A serine, set between an aspartate and a leucine at the start of a helix, is the signature residue of bacterial acyl carrier protein, the point where its phosphopantetheine arm attaches. The surface around that serine was the target for a helical minibinder of 71 residues.

Target sequence: MTLYEEIKEMIKAELALDDEVVVPEAHLQDDLGADSLGLLNLAEAIDARYGLQLQGDDLVDIANVGELVKLVESKIALKS

Starting binder: PPPAARRRRVRRLKERIERRFGGSERFDYMFKDLLRKELGLTDEEYDRMSEEEKLEALERQLRRRRARRAQ

Co-folded model of the target and the binder:
């Protein structure tokens, strides 16, 4: 699976959302209803899967799902 | 007094939050709106809660979400 597809599945699981609403342009908080506990859980799932340490500010400032995928991709690249 | 298992879960939650969001000033920034909404609190009622009470409330919300996801 692509990184996008993996992160999309994590978002769907954490926020209990249908597949069709999680699209690259969807805003995590405004469109998908993430609150601060949702963001905490999502950050931890991503950290565990990719060996990262995302900060809460990184996730709060993310405009949409596509930006989150780019952030995670860049963090994975820096780790290696 | 709360059971030892609950106190351990609350302590672990505090550590998780501090790793992501830093100290207590950022706690309110991140979680006040969530807690006020979930508990039906005014600003004053929220401000009277201790840090431990706030963390216990968050820990309960986290467990409720995990239970919903398991269904």
């Amino acid at each position: 699976m692509t990184l996008y597809e993996e992160i999309k599945e994590m978002i769907k699981a954490e926020l209990a959302l249908d597949d069709e609403v999680v699209v690259p342009e969807a805003h995590l908080q405004d469109d998908l209803g993430a609150d601060s506990l949702g963001l905490l859980n999502l950050a931890e799932a991503i950290d565990a899967r990719y060996g990262l340490q995302l900060q809460g500010d990184d996730l709060v400032d993310i405009a949409n799902v596509g930006e989150l995928v780019k952030l995670v991709e860049s963090k994975i690249a820096l780790k290696s | 007094p709360p059971p030892a298992a609950r106190r351990r879960r609350v302590r672990r939650l505090k550590e998780r939050i501090e790793r992501r969001f830093g100290g207590s000033e950022r706690f309110d920034y991140m979680f006040k709106d969530l807690l006020r909404k979930e508990l039906g609190l005014t600003d004053e009622e929220y401000d009277r809660m201790s840090e431990e009470e706030k963390l216990e409330a968050l820990e309960r919300q986290l467990r409720r979400r995990r239970a919903r996801r398991a269904q």

All structures and effects described here were computed, from models assessed at the binding interface, and none was measured.

In the starting model, the binder's first helix lay against the target's Leu40, Glu44 and Asp47. Its second helix covered the target's Ser36, and its fourth met Asp35 and Leu37 on either side. Each design carried one mutation in the binder and was compared with the parent sequence, meaning the best design up to that point.

The first design changed arginine 20 to glutamate. From helix 1, the arginine formed a salt bridge with the target's Asp47, rested against Leu40 and hydrogen-bonded to the backbones of Leu54 and Gly56. The design was predicted to bind much more weakly, and no reliable bound arrangement emerged. A negative charge facing the target's Asp47 probably turned attraction into repulsion.

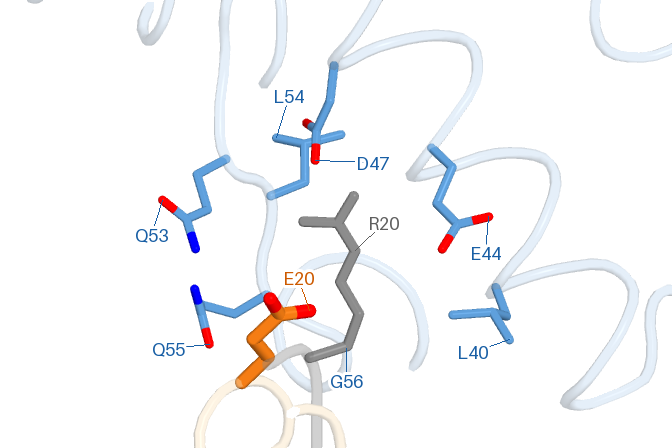
Arginine 20 (gray, old) to glutamate (orange, new), with target residues in blue, including Leu40, Asp47, Leu54 and Gly56. Each close-up shows one of several predicted models, with close polar atoms joined by dashes; some don't hold up in repeat predictions, and the text doesn't count them.

In helix 2, mutating methionine 30 to asparagine replaced a residue that leaned on the target's Ser36 and shared a backbone hydrogen bond with it. The mutation was predicted to be tolerated, with no real change, and was not kept. Asparagine lost the packing but retained the hydrogen bond, suggesting that the methionine side chain contributed little.

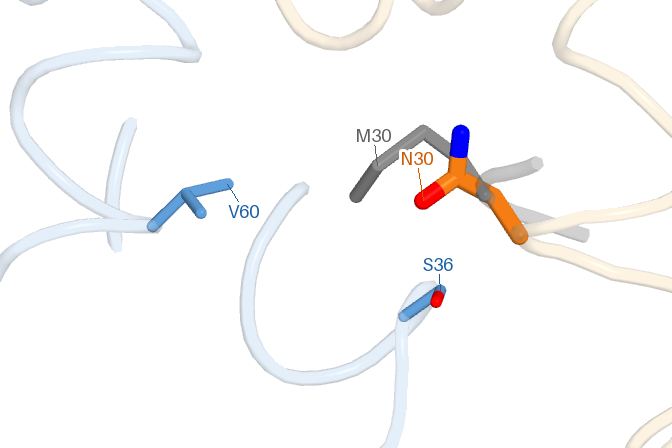
Methionine 30 to asparagine, beside the target's Ser36 and Val60.

Next came isoleucine 17 to leucine, at a helix 1 position that only grazed the target's Leu40. This was predicted to be damaging, and the binder could not be placed with confidence. So faint a contact hardly explained the result, although the different branching may have disturbed the binder's own packing.

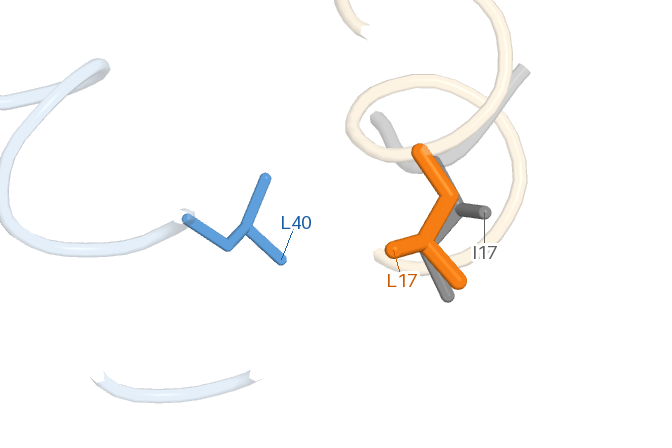
Isoleucine 17 to leucine, near the target's Leu40.

Changing leucine 58 to lysine altered a helix 4 residue that sat against the target's Leu37. Much weaker binding was predicted, with no dependable model of the complex. Burying a charged amine against a hydrocarbon side chain means stripping away its water, a likely source of the penalty.

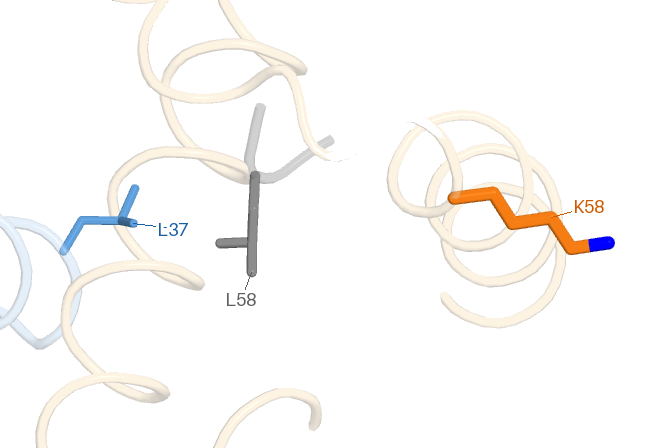
Leucine 58 to lysine, opposite the target's Leu37.

The mutation of phenylalanine 21 to tyrosine added a hydroxyl to a helix 1 ring that lay over the target's Leu40 and Gly56. The design was predicted to bind about as tightly as the parent sequence, which stayed in place. Tyrosine kept only the Gly56 contact, while the binder's Arg69 gained a hydrogen bond to the backbone of the target's Glu14. The site apparently accepted either ring.

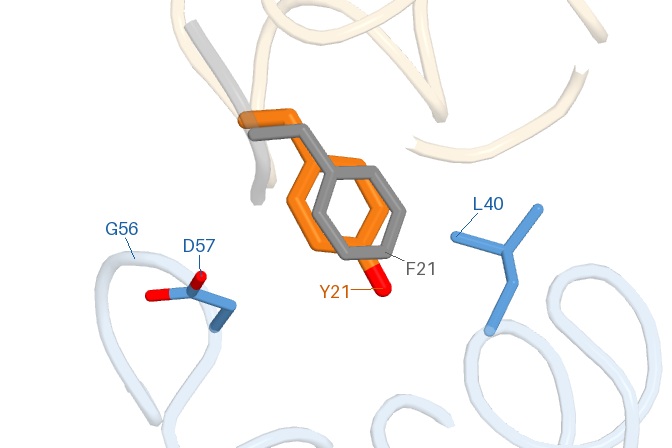
Phenylalanine 21 to tyrosine, with the target's Leu40, Gly56 and Asp57.

In the loop after helix 1, a design changed serine 24 to asparagine. The serine had no lasting contact with the target. This design was predicted to bind far more tightly and became the parent sequence. Asn24 hydrogen-bonded to the target's Asp57 and touched Val60, presumably because the longer amide reached where serine could not. The binder's Arg16, Phe21 and Phe27 also gained packing against the target's Leu40, Val60 and Ser36, respectively, while the binder's Met30 lost its hydrogen bond to that serine and Phe31 its packing there.

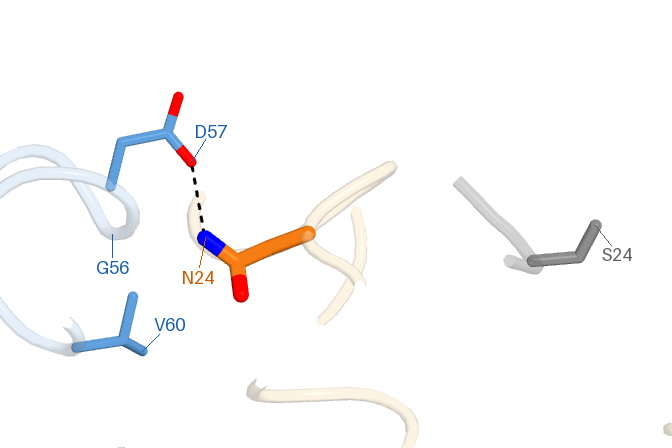
Serine 24 to asparagine, with the target's Gly56, Asp57 and Val60.

With Asn24 in place, mutating phenylalanine 27 to threonine removed a helix 2 ring that rested on the target's Ser36. The prediction was for weaker binding. Threonine made no stable target contact, and despite some new packing elsewhere, the binder's Phe21 and Asn24 both ceased to pack against the target's Val60, with Phe21 also leaving Leu59. The ring may have helped position its neighbors.

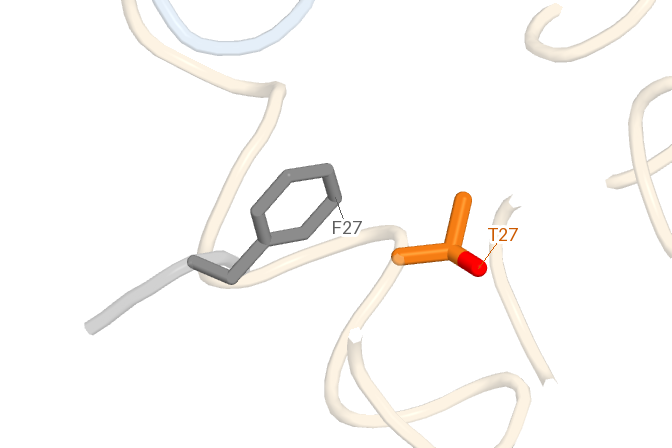
Phenylalanine 27 to threonine, with no target residue close enough to draw.

Another design changed arginine 6 to threonine, early in helix 1, where the arginine made no persistent contact with the target. It was predicted to be severely damaging. Threonine made none either, but losses elsewhere included the hydrogen bond from the binder's Asn24 to the target's Asp57. Direct contacts offered no explanation; threonine's poor fit in helices, or less positive charge near an acidic target, might have been responsible.

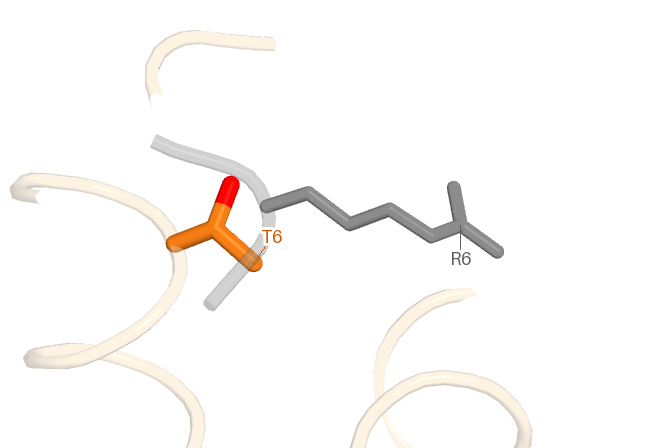
Arginine 6 to threonine, with no target residue near enough to appear.

Mutating leucine 58 to phenylalanine enlarged the side chain lying against the target's Leu37. This design was predicted to bind more weakly. The ring reached both Ser36 and Leu37 of the target, but the binder's Arg16 and Phe21 lost packing with the target's Leu40 and Leu59, respectively. Extra bulk perhaps shifted how helix 1 sat.

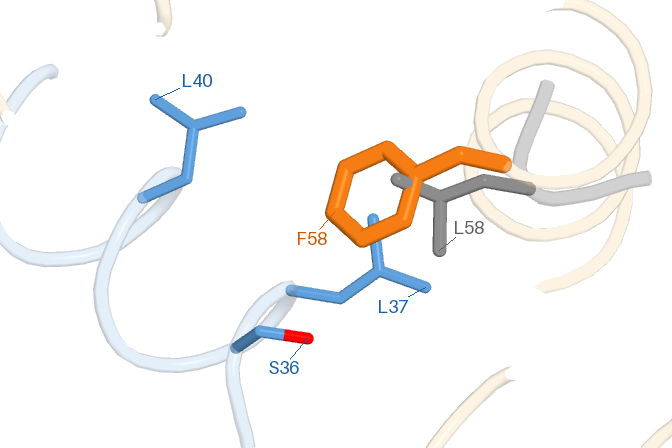
Leucine 58 to phenylalanine, among the target's Ser36, Leu37 and Leu40.

The change of arginine 16 to phenylalanine replaced a helix 1 residue that lay along the target's Leu40 and formed a salt bridge with Glu44. Predicted binding weakened sharply, and the binder's placement became uncertain. A ring could in principle cover a leucine, but it had no charge to offer the glutamate, which was probably the costly difference.

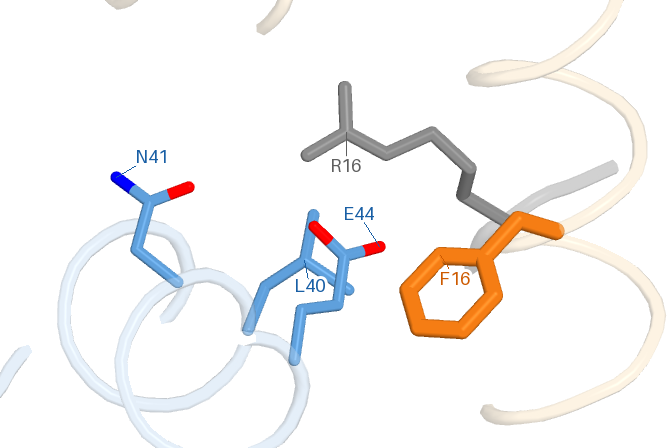
Arginine 16 to phenylalanine, facing the target's Leu40, Asn41 and Glu44.

In helix 4, the next mutation was glutamine 61 to isoleucine, where the glutamine just brushed the target's Leu37. It was predicted to be advantageous and was carried forward. Isoleucine packed against that leucine, while the binder's Arg65 stopped doing so. A branched hydrocarbon was likely a better partner for leucine than a polar amide.

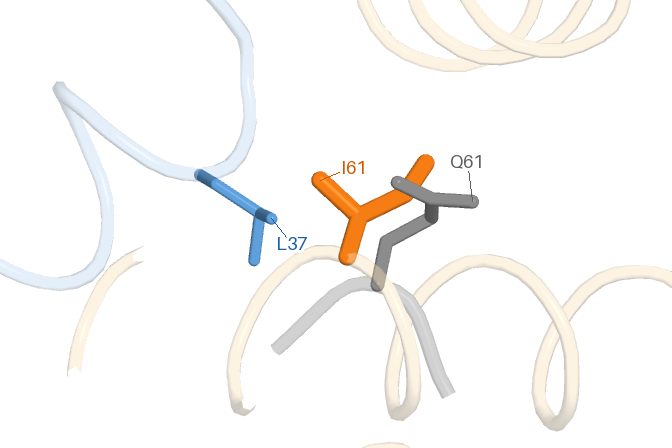
Glutamine 61 to isoleucine, beside the target's Leu37.

That parent sequence then received phenylalanine 31 to glutamine, in helix 2. By this stage the ring made only glancing contact with the target's Ser36. The design was predicted to bind more tightly, so Gln31 joined Asn24 and Ile61 in the parent sequence. Glutamine touched the serine just as lightly, leaving the gain unexplained by contacts. A polar group may simply have suited a position with little target surface to cover.

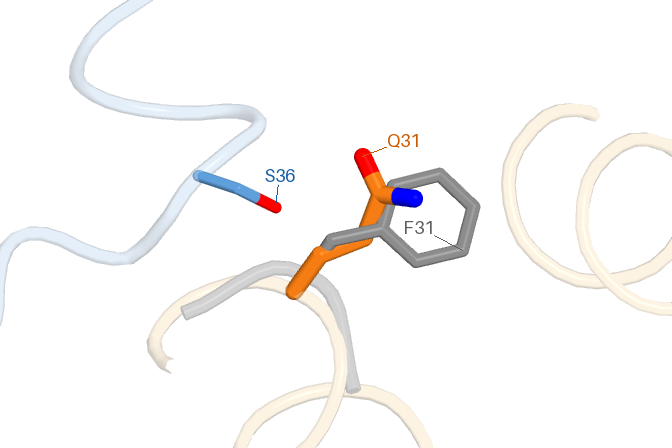
Phenylalanine 31 to glutamine, near the target's Ser36.

Changing methionine 30 to leucine affected a side chain that now spread across the target's Gln29, Asp35, Ser36 and Leu39. Predicted binding was essentially unchanged, and methionine stayed. Leucine held on to only Gln29 and Ser36 of the target. As with asparagine earlier, some packing at this position seemed dispensable.

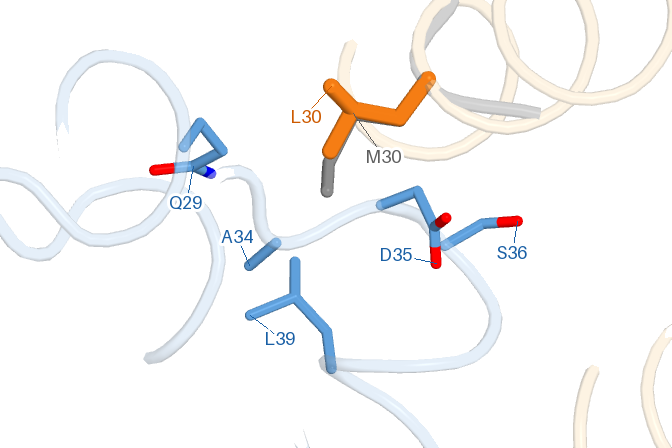
Methionine 30 to leucine, with the target's Gln29, Asp35, Ser36 and Leu39.

The mutation of phenylalanine 27 to leucine exchanged the ring on the target's Ser36 for an aliphatic group. It was predicted to be highly damaging. Leucine found no steady contact, the binder shifted, and its Phe21 came away from the target's Leu40, Leu59 and Val60. New hydrogen bonding from the binder's Asp33 to the target's Ser36 did not compensate. Together with the threonine result, this suggested that the ring's size and shape mattered beyond hydrophobicity alone.

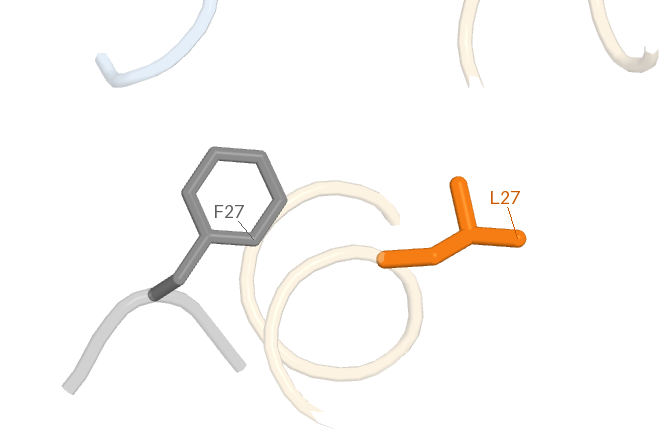
Phenylalanine 27 to leucine, with no target residue within drawing range.

Mutating arginine 16 to glutamate reversed the charge of a residue that touched the target's Leu40, hydrogen-bonded to Asn41 and paired with Glu44. The design was predicted to bind far more weakly. Glutamate still met the target's Leu40 but brought a like charge close to Glu44, a probable repulsion. The binder's Arg66 picked up the target's Asn41 and Glu44 without making good the loss.

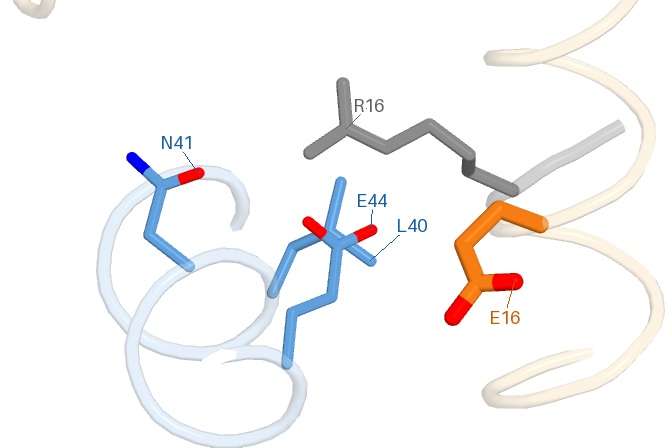
Arginine 16 to glutamate, with the target's Leu40, Asn41 and Glu44.

Arginine 20 to glutamate then recurred in the newer parent sequence. Here the arginine lay against the target's Ala43, still engaging Asp47 and the backbones of Leu54 and Gly56. Once more, binding was predicted to be much weaker, with no trustworthy placement. The mutations accumulated elsewhere apparently could not offset a reversed charge here.

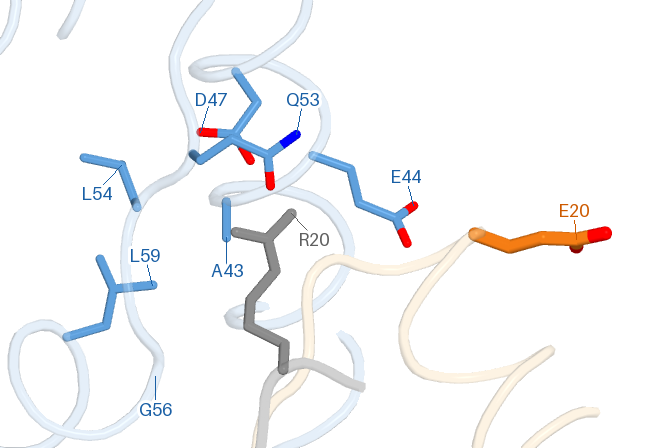
Arginine 20 to glutamate, near the target's Ala43, Asp47, Leu54 and Gly56.

Near the end of helix 4, changing arginine 69 to methionine replaced a residue hydrogen-bonded to the backbone of the target's Ala13. This was predicted to be neutral and was not retained. Methionine merely skimmed the target's Ala13, Glu14 and Ala16. The hydrogen bond, so close to the end of the binder, was probably worth little.

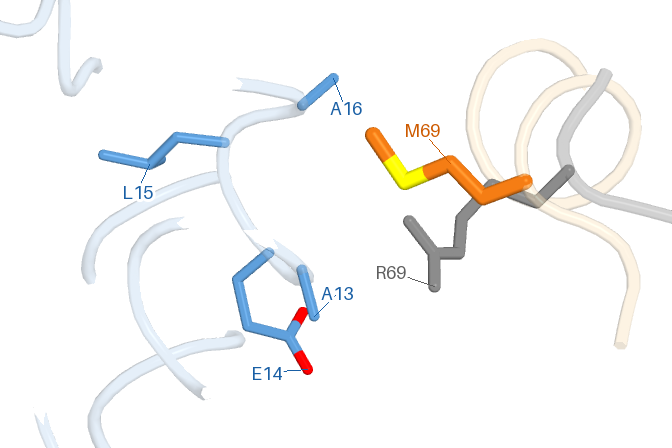
Arginine 69 to methionine, alongside the target's Ala13, Glu14, Leu15 and Ala16.

The mutation of arginine 16 to alanine shortened the side chain that engaged the target's Leu40, Asn41 and Glu44. It was predicted to be very damaging. Alanine scarcely reached the target's Leu40 and Glu44, and the binder's Phe21 lost the target's Leu59. Since alanine introduced neither bulk nor repulsion, losing arginine's reach and charge appeared sufficient to do the harm.

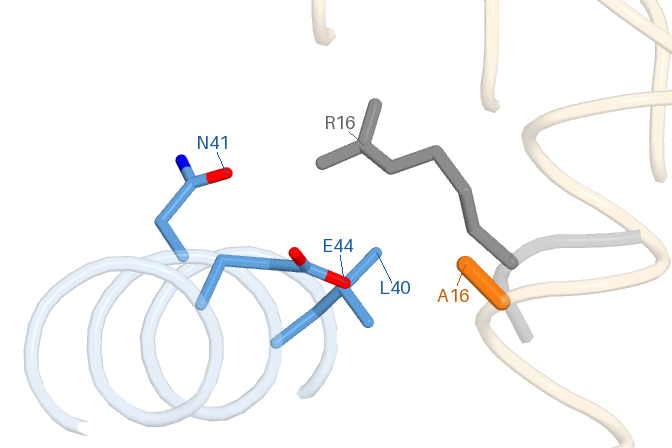
Arginine 16 to alanine, opposite the target's Leu40, Asn41 and Glu44.

Changing phenylalanine 21 to glutamine replaced a ring now nestled among the target's Leu39, Leu40, Gly56, Leu59 and Val60. The design was predicted to bind more weakly. Glutamine traded that packing for a hydrogen bond to the backbone of the target's Ser36, while the binder's Arg20 and Phe27 gained some packing. Given the earlier tolerance of tyrosine, this nonpolar patch seemed to prefer an aromatic ring.

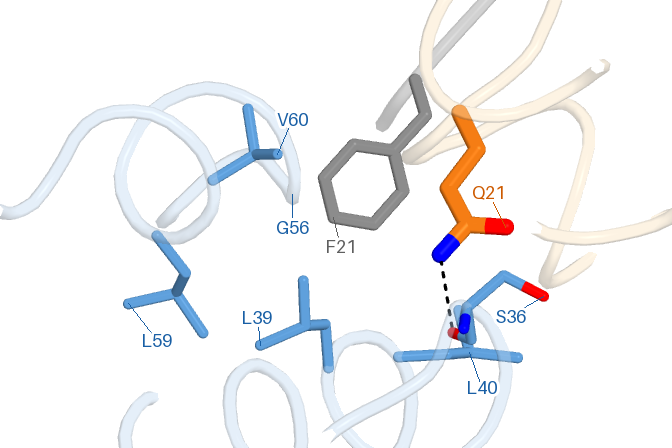
Phenylalanine 21 to glutamine, among the target's Ser36, Leu39, Leu40, Gly56, Leu59 and Val60.

The best design overall combined serine 24 to asparagine, phenylalanine 31 to glutamine and glutamine 61 to isoleucine. It was predicted to bind far more tightly than the starting binder, through a confidently modelled interface.

Its sequence: PPPAARRRRVRRLKERIERRFGGNERFDYMQKDLLRKELGLTDEEYDRMSEEEKLEALERILRRRRARRAQ

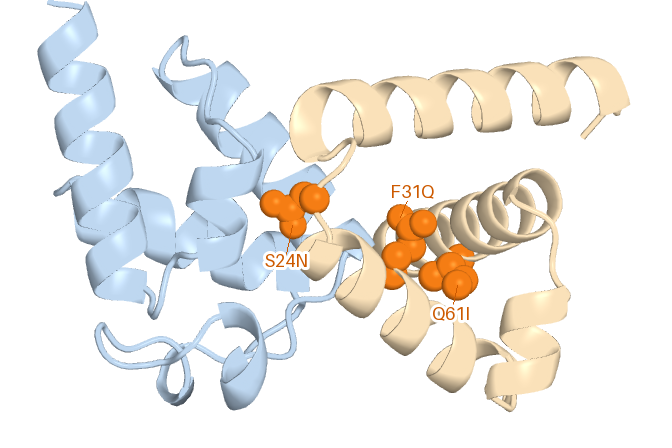
The whole final complex, with the target pale blue, the binder pale orange and side chains that differ from the start as orange spheres.

For this target, the predictions favored positive charge at the acidic residues and well-fitted nonpolar groups beside them. In helix 1, that meant arginines at binder positions 16 and 20, paired with the target's Glu44 and Asp47, and an aromatic ring at 21 over the target's Leu40 and Gly56 patch. They favored asparagine at binder position 24, reaching the target's Asp57, phenylalanine at 27, against the target's Ser36, and glutamine over phenylalanine at 31. Around the target's Leu37, they preferred medium-sized aliphatic side chains, the binder's Leu58 and Ile61. Binder positions 30 and 69 accepted the substitutions tried.

The binder changes to avoid, on these predictions, were replacing Arg16, placing an acid at 16 or 20, removing the ring at 21 or 27, and putting lysine or a bulky ring at 58. The predictions also favored keeping the binder's Arg6 and Ile17, although both had little or no contact with the target.